Student: The target is a GrpB family protein from Bacillota: MRVIVTEYQPAWVEQFEEEAQALKQILKENCLKVEHIGSTSVPNLAAKPIIDFLVIVEEIEKVDLLQWEFERIGYEYMGEFGLSGRRYLRKGPIKRTHHVHIYQFDNTQEILRHLAFRNYLRENPAIATTYGTLKKQLAQAHPDSIDKYMDGKDAFIKKIEKEALKKYWEK

The starting minibinder is: MLALLSEEEWREFYEMFFKFFQEALERAEEAGDPEKLERIRRRAGKARREFIELYESNVKRAEQ

Predicted starting complex, target first:
């Protein structure tokens, strides 16, 4: 899969809103909230044009009963996909367009992890700009290796956390 | 990223989770299903304790 990073597109918000409604229609009363997460939820942040959804539900096992409904609108139903208690959906098998992360409302750590990342970048535009520049550089350097692209992103996030904690202690 | 959250952000997230717990409990009561209500009540209680533990762990790390 080719790694493509584009400049921020305001249309990502509308794309999120449209698909969030489709997800809510399938999930019905089991859905407590759908949040826009990931890089496309951060204004002016360059990103792969893949919309990430955080879906919070009452009972995660009821989501499994809806597999065919998700598949009818183009999702692959991946189950936990390496994270116990998650249900993961993805759309666009060749050119990825959507990632959906579904958690039961009591999965506090995973829900907070997604939202804290989004909110931190929203509140720190200079860091978001640096991150976006790095992502463009990684995509240009590794256009055919999603693994190398992901490794470079992970390294940056760890560096930011380490440096921010260092400044905290020096104050 | 959790260690970088401000006190205001921790409060806002707590209020968000509390709202989810309240909505889930209200729906379970309206369903009239005693087993569902007990299950949801237990999950909400556990989740509240886990949130407090996350907050304390991350506040202590930032202070160190």
């Amino acid at each position: 899969m080719r790694v493509i990073v584009t400049e921020y597109q305001p249309a990502w918000v509308e794309q999120f809103e449209e698909e969030a409604q489709a997800l809510k229609q399938i999930l019905k009363e089991n859905c407590l909230k759908v949040e826009h997460i990931g890089s496309t939820s951060v204004p002016n942040l360059a990103a792969k044009p893949i919309i990430d959804f955080l879906v919070i539900v009452e009972e995660i096992e009821k989501v499994d009963l809806l597999q065919w409904e998700f598949e009818r609108i183009g999702y692959e139903y991946m189950g936990e996909f390496g994270l116990s208690g998650r249900r993961y959906l993805r759309k666009g098998p060749i050119k990825r367009t959507h990632h959906v992360h579904i958690y039961q409302f009591d999965n506090t750590q995973e829900i907070l992890r997604h939202l804290a990342f989004r909110n931190y970048l929203r509140e720190n535009p200079a860091i978001a700009t640096t991150y976006g520049t790095l992502k463009k550089q990684l995509a240009q350097a590794h256009p055919d290796s999603i693994d190398k692209y992901m490794d470079g992103k992970d390294a940056f996030i760890k560096k930011i956390e380490k440096e921010a904690l260092k400044k905290y202690w020096e104050k | 990223m959790l260690a970088l959250l401000s006190e205001e952000e921790w409060r806002e997230f707590y209020e968000m989770f509390f709202k989810f717990f309240q909505e889930a409990l209200e729906r379970a009561e309206e369903a009239g299903d005693p087993e569902k209500l007990e299950r949801i009540r237990r999950r909400a209680g556990k989740a509240r304790r886990e949130f407090i533990e996350l907050y304390e762990s991350n506040v202590k790390r930032a202070e160190q």

Tutor: Every structure and binding effect discussed here is a computed prediction, and none has been measured.

Student: What happens in the first round, with binder mutations Leu4→Pro, Ala24→Arg and Ile40→Ser?

Tutor: Leu4, in the binder's opening loop, rests against target Tyr120 and Ala164. Ala24 in helix 1 touches target Glu58 and Phe105, and Ile40 in helix 2 also meets Phe105. The modelled interface deteriorates sharply, leaving no reliable pose. Proline restricts the backbone, arginine adds bulk and serine removes hydrophobic surface, so any could be responsible.

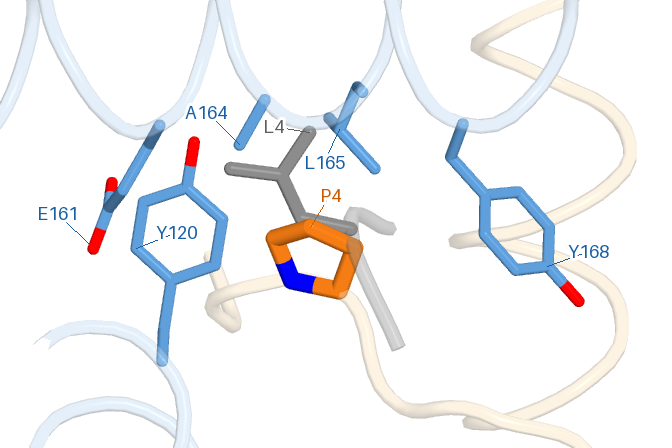
Leu4→Pro is shown near target Tyr120, Ala164 and Leu165, with the old side chain gray, the new one orange and target residues blue. Each close-up shows one of several predicted models, with close polar atoms joined by dashes; some don't hold up in repeat predictions, and the text doesn't count them.

Student: How about Leu4→Val with Arg27→Lys?

Tutor: Arg27, in helix 1, lies against target Glu29 and Glu58 and hydrogen-bonds to the Glu29 backbone. This pair is predicted to bind much worse. Val4 keeps leucine's partners and adds target Glu161, while Lys27 bonds to the backbone of target Glu29 and Cys31 and trades its packing for Leu32. Valine may fit less well, but the contacts offer no clear explanation.

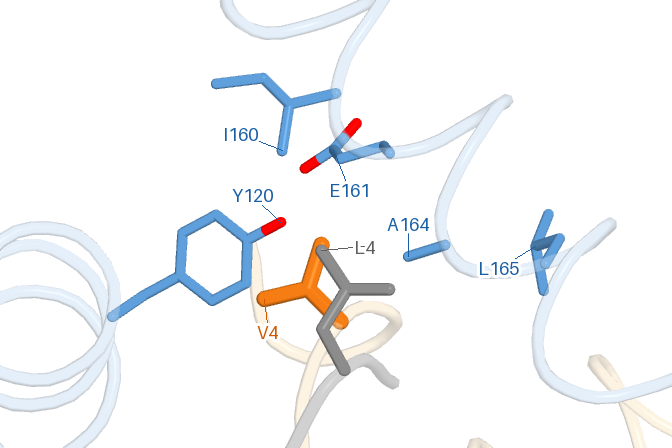
Leu4→Val appears beside target Tyr120, Glu161 and Ala164.

Student: And Leu4→Ile, Phe13→Trp and Phe20→Tyr?

Tutor: In helix 1, Phe13 covers target Leu112 and Leu115, and Phe20 sits against target Leu32, Lys33 and Ile56. The combination is predicted to be very harmful. The binder shifts, Ile4 finds no stable partner, and its Met1 and Leu2 lose contacts. Trp13 swaps target Leu115 for Tyr168, while Tyr20 leaves Leu32 and hydrogen-bonds to Glu35. That bond apparently cannot offset the loosened opening loop.

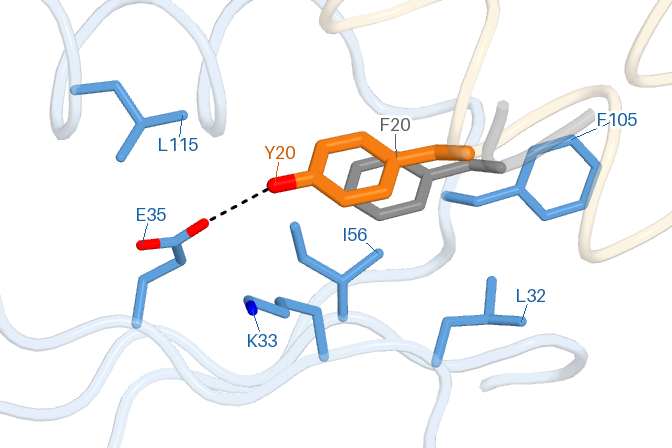
Phe20→Tyr is drawn with target Leu32, Lys33, Glu35 and Ile56.

Student: What do Met1→Glu and Leu4→Arg do?

Tutor: Met1 nestles against target Phe117, Tyr120 and Ile157, with a backbone hydrogen bond to Glu161, while Leu4 shares Tyr120. The modelled interface deteriorates badly. Neither new residue holds a contact, the pose moves, and binder Leu2 leaves target Leu112. Charged groups are costly to bury, which probably makes them unsuitable for this hydrophobic patch.

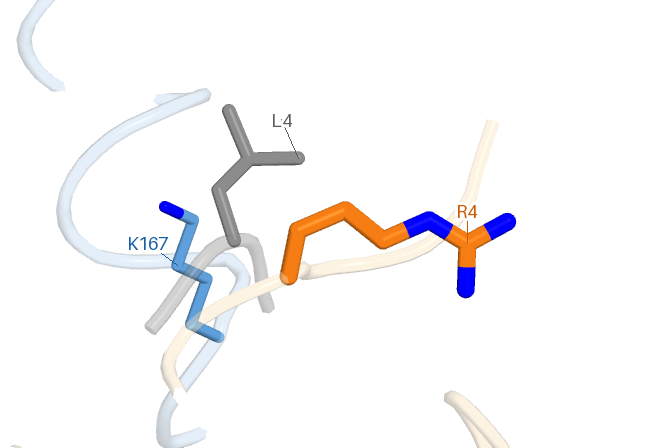
Leu4→Arg is shown with target Lys167, the old binder laid onto the new pose.

Student: Next come Phe13→Ile, Phe21→Leu and Arg27→Tyr.

Tutor: Phe13 covers the two target leucines, Phe21 in helix 1 meets target Phe105, and Arg27 lies by target Glu29 and Glu58. Predicted binding is far worse, and no convincing pose emerges. Losing two rings and a positive charge beside acidic residues could all matter.

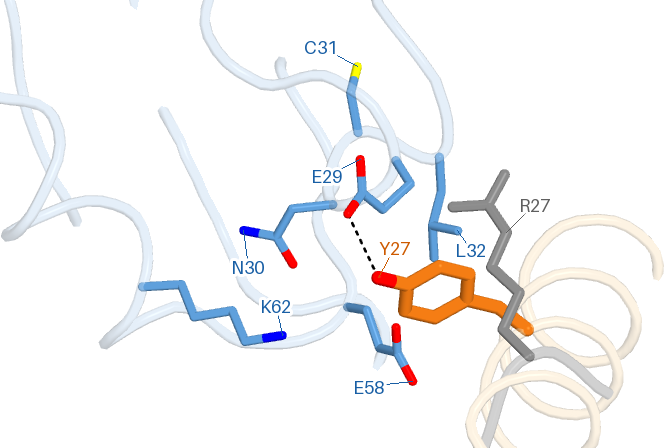
Arg27→Tyr is pictured near target Glu29, Leu32 and Glu58.

Student: What about Phe21→Tyr with Arg43→Asn?

Tutor: Phe21 touches target Phe105. Arg43, in helix 2, forms a salt bridge with target Glu59 and lies along Gln104 and Asp106. The pair is predicted to be harmful. Tyr21 only grazes Phe105, and Asn43 touches Phe105 and Asp106 but reaches neither Glu59 nor Gln104. Poorer packing here may be the cause, though neither mutation is isolated.

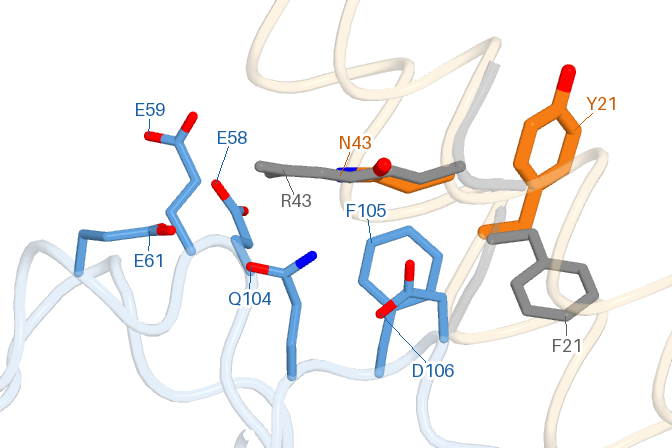
Arg43→Asn and Phe21→Tyr are shown around target Glu59, Gln104, Phe105 and Asp106.

Student: How do Phe17→Ile and Ala47→Leu fare?

Tutor: Phe17 in helix 1 contacts target Thr108 and Ile111, and Ala47 in helix 2 touches target Asp106. This design is predicted to bind worse. Both new side chains settle on Thr108 and the pose shifts, with binder Met16 leaving target Leu115 and binder Arg27 leaving Glu29. Shrinking one side chain while enlarging the other may reseat the helices.

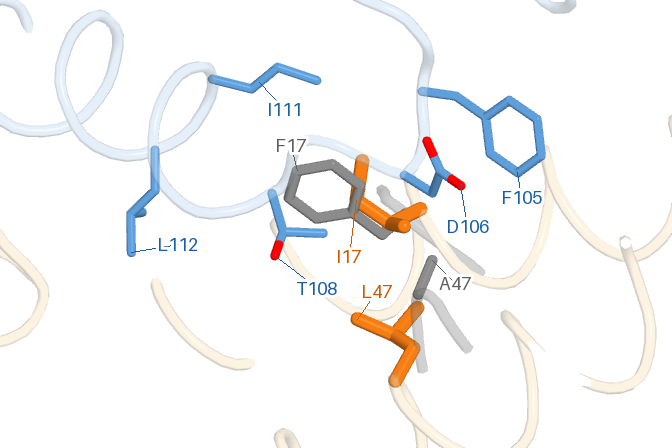
Phe17→Ile and Ala47→Leu appear with target Asp106, Thr108 and Ile111.

Student: Then Phe13→Asn, Arg61→Lys and Ala62→Thr?

Tutor: Phe13 spans target Leu112 and Leu115. In the binder's tail, Arg61 brushes target Trp169 and Ala62 touches Tyr168. The modelled interface deteriorates greatly. Asn13 keeps only Leu112, Lys61 remains marginal, and Thr62 moves to Trp169. A small polar amide is probably poor cover for two leucines.

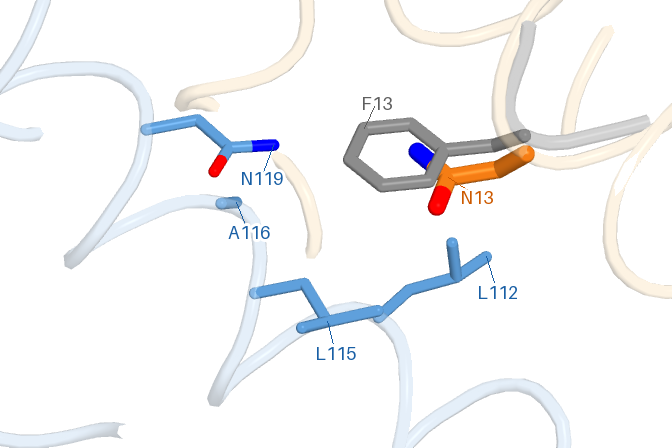
Phe13→Asn is drawn beside target Leu112 and Leu115.

Student: And Phe13→Asp with Arg43→Lys?

Tutor: These replace the ring on the target leucines and the arginine paired with target Glu59. They are predicted to be severely harmful, with no trustworthy pose. Lysine preserves the charge, so aspartate on a hydrophobic surface is the likelier culprit.

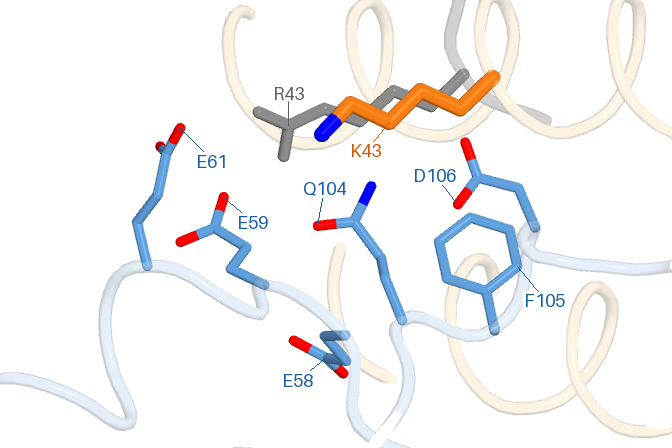
Arg43→Lys is shown near target Glu59, Gln104 and Asp106.

Student: What follows from Glu9→Leu, Ala62→Val and Gln64→Asn?

Tutor: Glu9 in helix 1 sits near the similarly charged target Glu123. In the tail, Ala62 touches target Tyr168 and Gln64 touches Trp169. The set is predicted to be harmless but brings no gain, so the starting design remains the current lead. Leu9 meets target Asn119 and Glu123, Val62 keeps Tyr168, and Asn64 comes free. Either these peripheral changes matter little or they cancel.

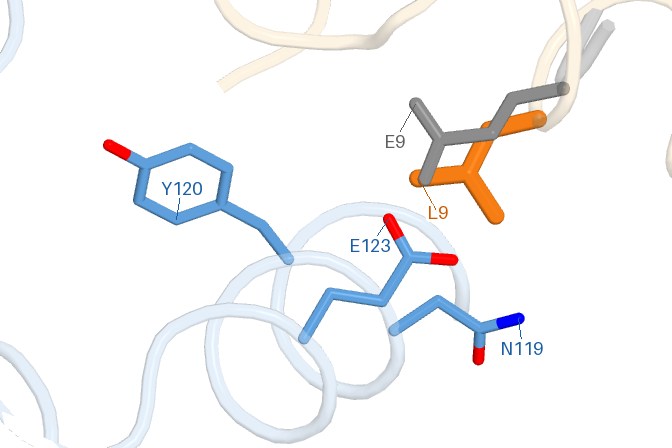
Glu9→Leu appears with target Asn119, Tyr120 and Glu123.

Student: How about Phe21→Leu, Leu54→Glu and Glu63→Pro?

Tutor: Phe21 meets target Phe105, Leu54 in helix 2 lies on target Thr108 and Gln109, and the tail's Glu63 skims target Trp169. The modelled interface deteriorates. Leu21 keeps Phe105, Pro63 stays marginal, and Glu54 hydrogen-bonds to Gln109 while exchanging Thr108 for target Leu112. Placing a charge against leucine may cost more than the bond repays.

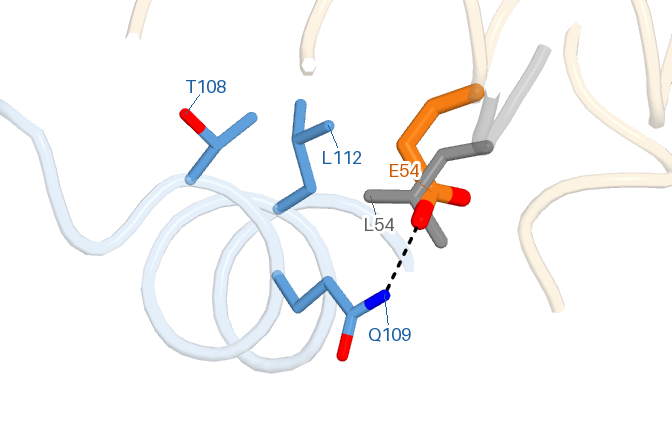
Leu54→Glu is pictured with target Thr108, Gln109 and Leu112.

Student: What of Ala3→Leu, Phe13→Thr and Ala62→Phe?

Tutor: Ala3 in the opening loop touches target Leu165, Phe13 covers target Leu112 and Leu115, and Ala62 meets target Tyr168. The result is predicted to bind far worse and has no dependable pose. The enlarged alanine positions could crowd the target, but every round replacing Phe13 has fared badly, which suggests its ring matters.

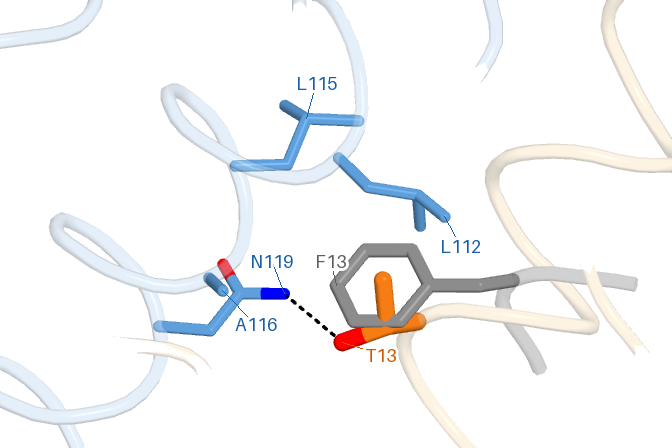
Phe13→Thr is shown beside target Leu112 and Leu115.

Student: And Met1→Phe, Ser6→Thr and Arg43→His?

Tutor: Met1 lies on target Phe117, Tyr120 and Ile157, Ser6 in the opening loop has no lasting contact, and Arg43 pairs with target Glu59. The modelled interface improves, and all three mutations enter the current lead. Phe1 keeps methionine's contacts and adds packing on target Ala116 and Glu161, while Thr6 stays free. His43 gives up the salt bridge but hydrogen-bonds to target Gln104 and touches Phe105, which binder Phe21 and Ile40 leave. Binder Lys46 also bonds to the target Asp106 backbone. Fuller filling of the aromatic patch and the new polar contacts may both contribute.

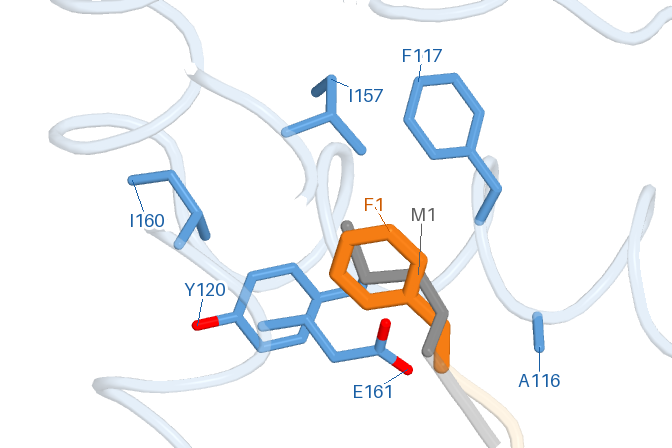
Met1→Phe is drawn among target Ala116, Phe117, Tyr120, Ile157 and Glu161.

Student: From there, what do Phe1→Tyr and Leu2→Ile do?

Tutor: Phe1 occupies that patch, and Leu2 rests on target Leu112. Together the mutations are predicted to be strongly harmful. Ile2 keeps Leu112, but Tyr1 retains only target Ala116 and Phe117 and loses the backbone bond to Glu161. The hydroxyl may not fit, or isoleucine's branching may distort the loop.

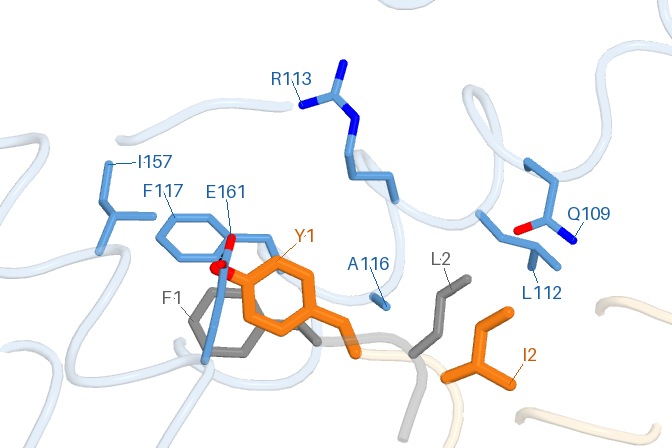
Phe1→Tyr and Leu2→Ile appear near target Leu112, Ala116, Phe117 and Ile157.

Student: What about Glu23→Leu, Glu56→Gln and Arg61→Leu?

Tutor: Glu23 in helix 1 grazes target Leu32, Glu56 in helix 2 has no regular partner, and Arg61 brushes target Trp169. This variant is predicted to bind worse than the current lead. Leu23 now sits on Leu32 and the other two change little, so the contacts do not explain the decline.

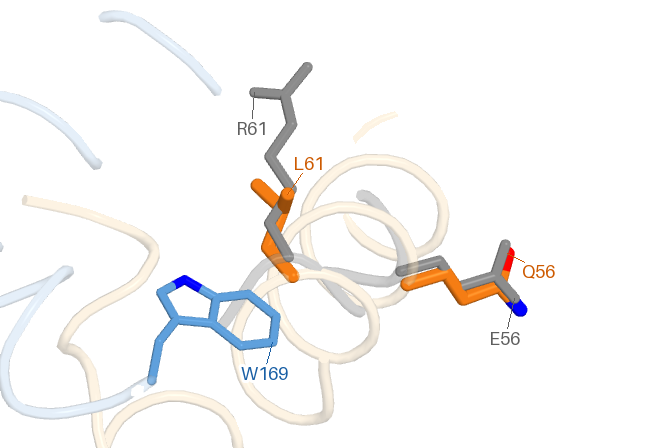
Arg61→Leu and Glu56→Gln are shown with target Trp169.

Student: And Glu7→Pro with Glu9→Gln?

Tutor: Both sit early in helix 1, where Glu7 has no stable target contact and Glu9 is near target Glu123. The modelled interface deteriorates markedly. Gln9 hydrogen-bonds to Glu123 and Pro7 stays free, while binder Ala47 loses a backbone bond to target Thr108. Since an earlier round tolerates losing Glu9's charge, proline's effect on the backbone is the likelier cause, though unproven.

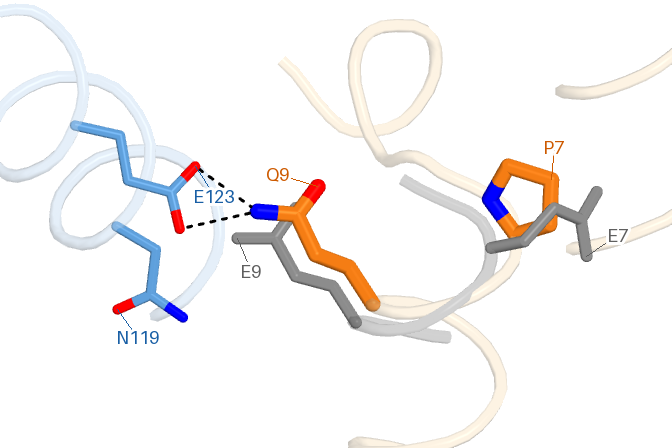
Glu9→Gln and Glu7→Pro are pictured with target Asn119 and Glu123.

Student: How do Ala44→Ile and Gln64→Phe turn out?

Tutor: Ala44 in helix 2 hardly reaches target Phe105, and Gln64 only skims target Trp169. The pair is predicted to be helpful, and both join the current lead. Ile44 presses against Phe105 and binder Phe21 regains it, although binder Lys36 loses its salt bridge to target Glu58. Phe64 holds no contact, so tighter hydrophobic packing around Phe105 is the more plausible reason.

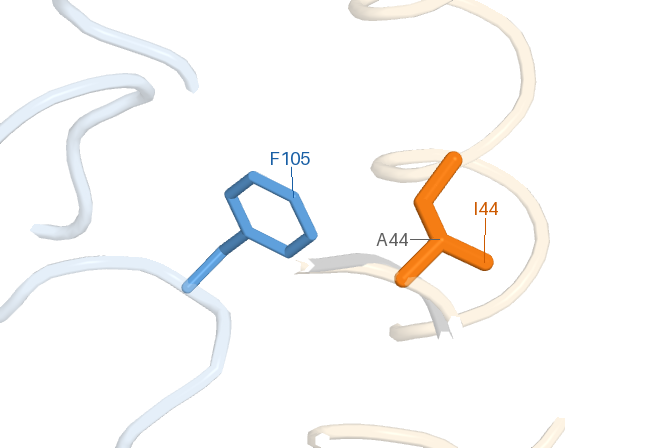
Ala44→Ile is drawn beside target Phe105.

Student: Which design is best overall?

Tutor: The one carrying Met1→Phe, Ser6→Thr, Arg43→His, Ala44→Ile and Gln64→Phe. It has a confidently modelled interface and is predicted to bind far better than the start.

Its sequence is: FLALLTEEEWREFYEMFFKFFQEALERAEEAGDPEKLERIRRHIGKARREFIELYESNVKRAEF

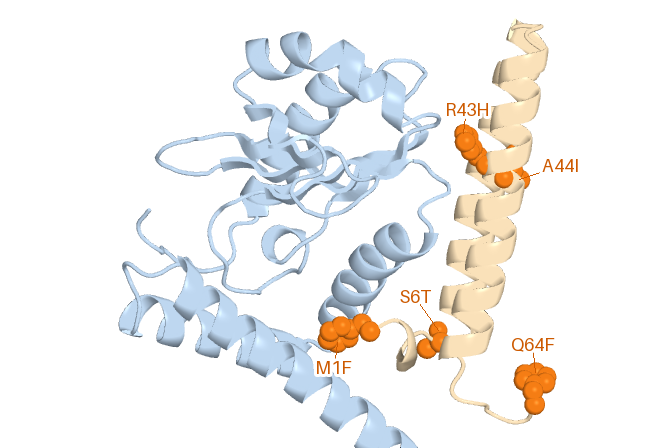
The final complex shows the target in pale blue, the binder in pale orange and side chains that differ from the start as orange spheres.

Student: So what does this target want from a binder?

Tutor: The predictions favor hydrophobic contact in three areas, although no mutation is tested alone. The binder's opening loop suits phenylalanine at position 1, against target Phe117, Tyr120 and Ile157, and leucine at 4, against Tyr120 and Ala164. Binder Phe13 and Phe17 cover target Ile111, Leu112 and Leu115, with Phe51 and Leu54 alongside on target Thr108. Binder Phe20, Phe21 and Ile44 surround target Phe105.

Around those areas, the models favor binder Arg27 and Arg39 facing target Glu58 and Glu59, and binder His43 and Lys46 hydrogen-bonding to target Gln104 and Asp106. The tail seems to contribute little.

They argue against replacing binder Leu4 or Phe13, even with other hydrophobic residues, and against putting charges or tyrosine hydroxyls into the hydrophobic patches. Proline near the binder's start also looks risky, and an extra hydrogen bond is unlikely to compensate for disturbed packing.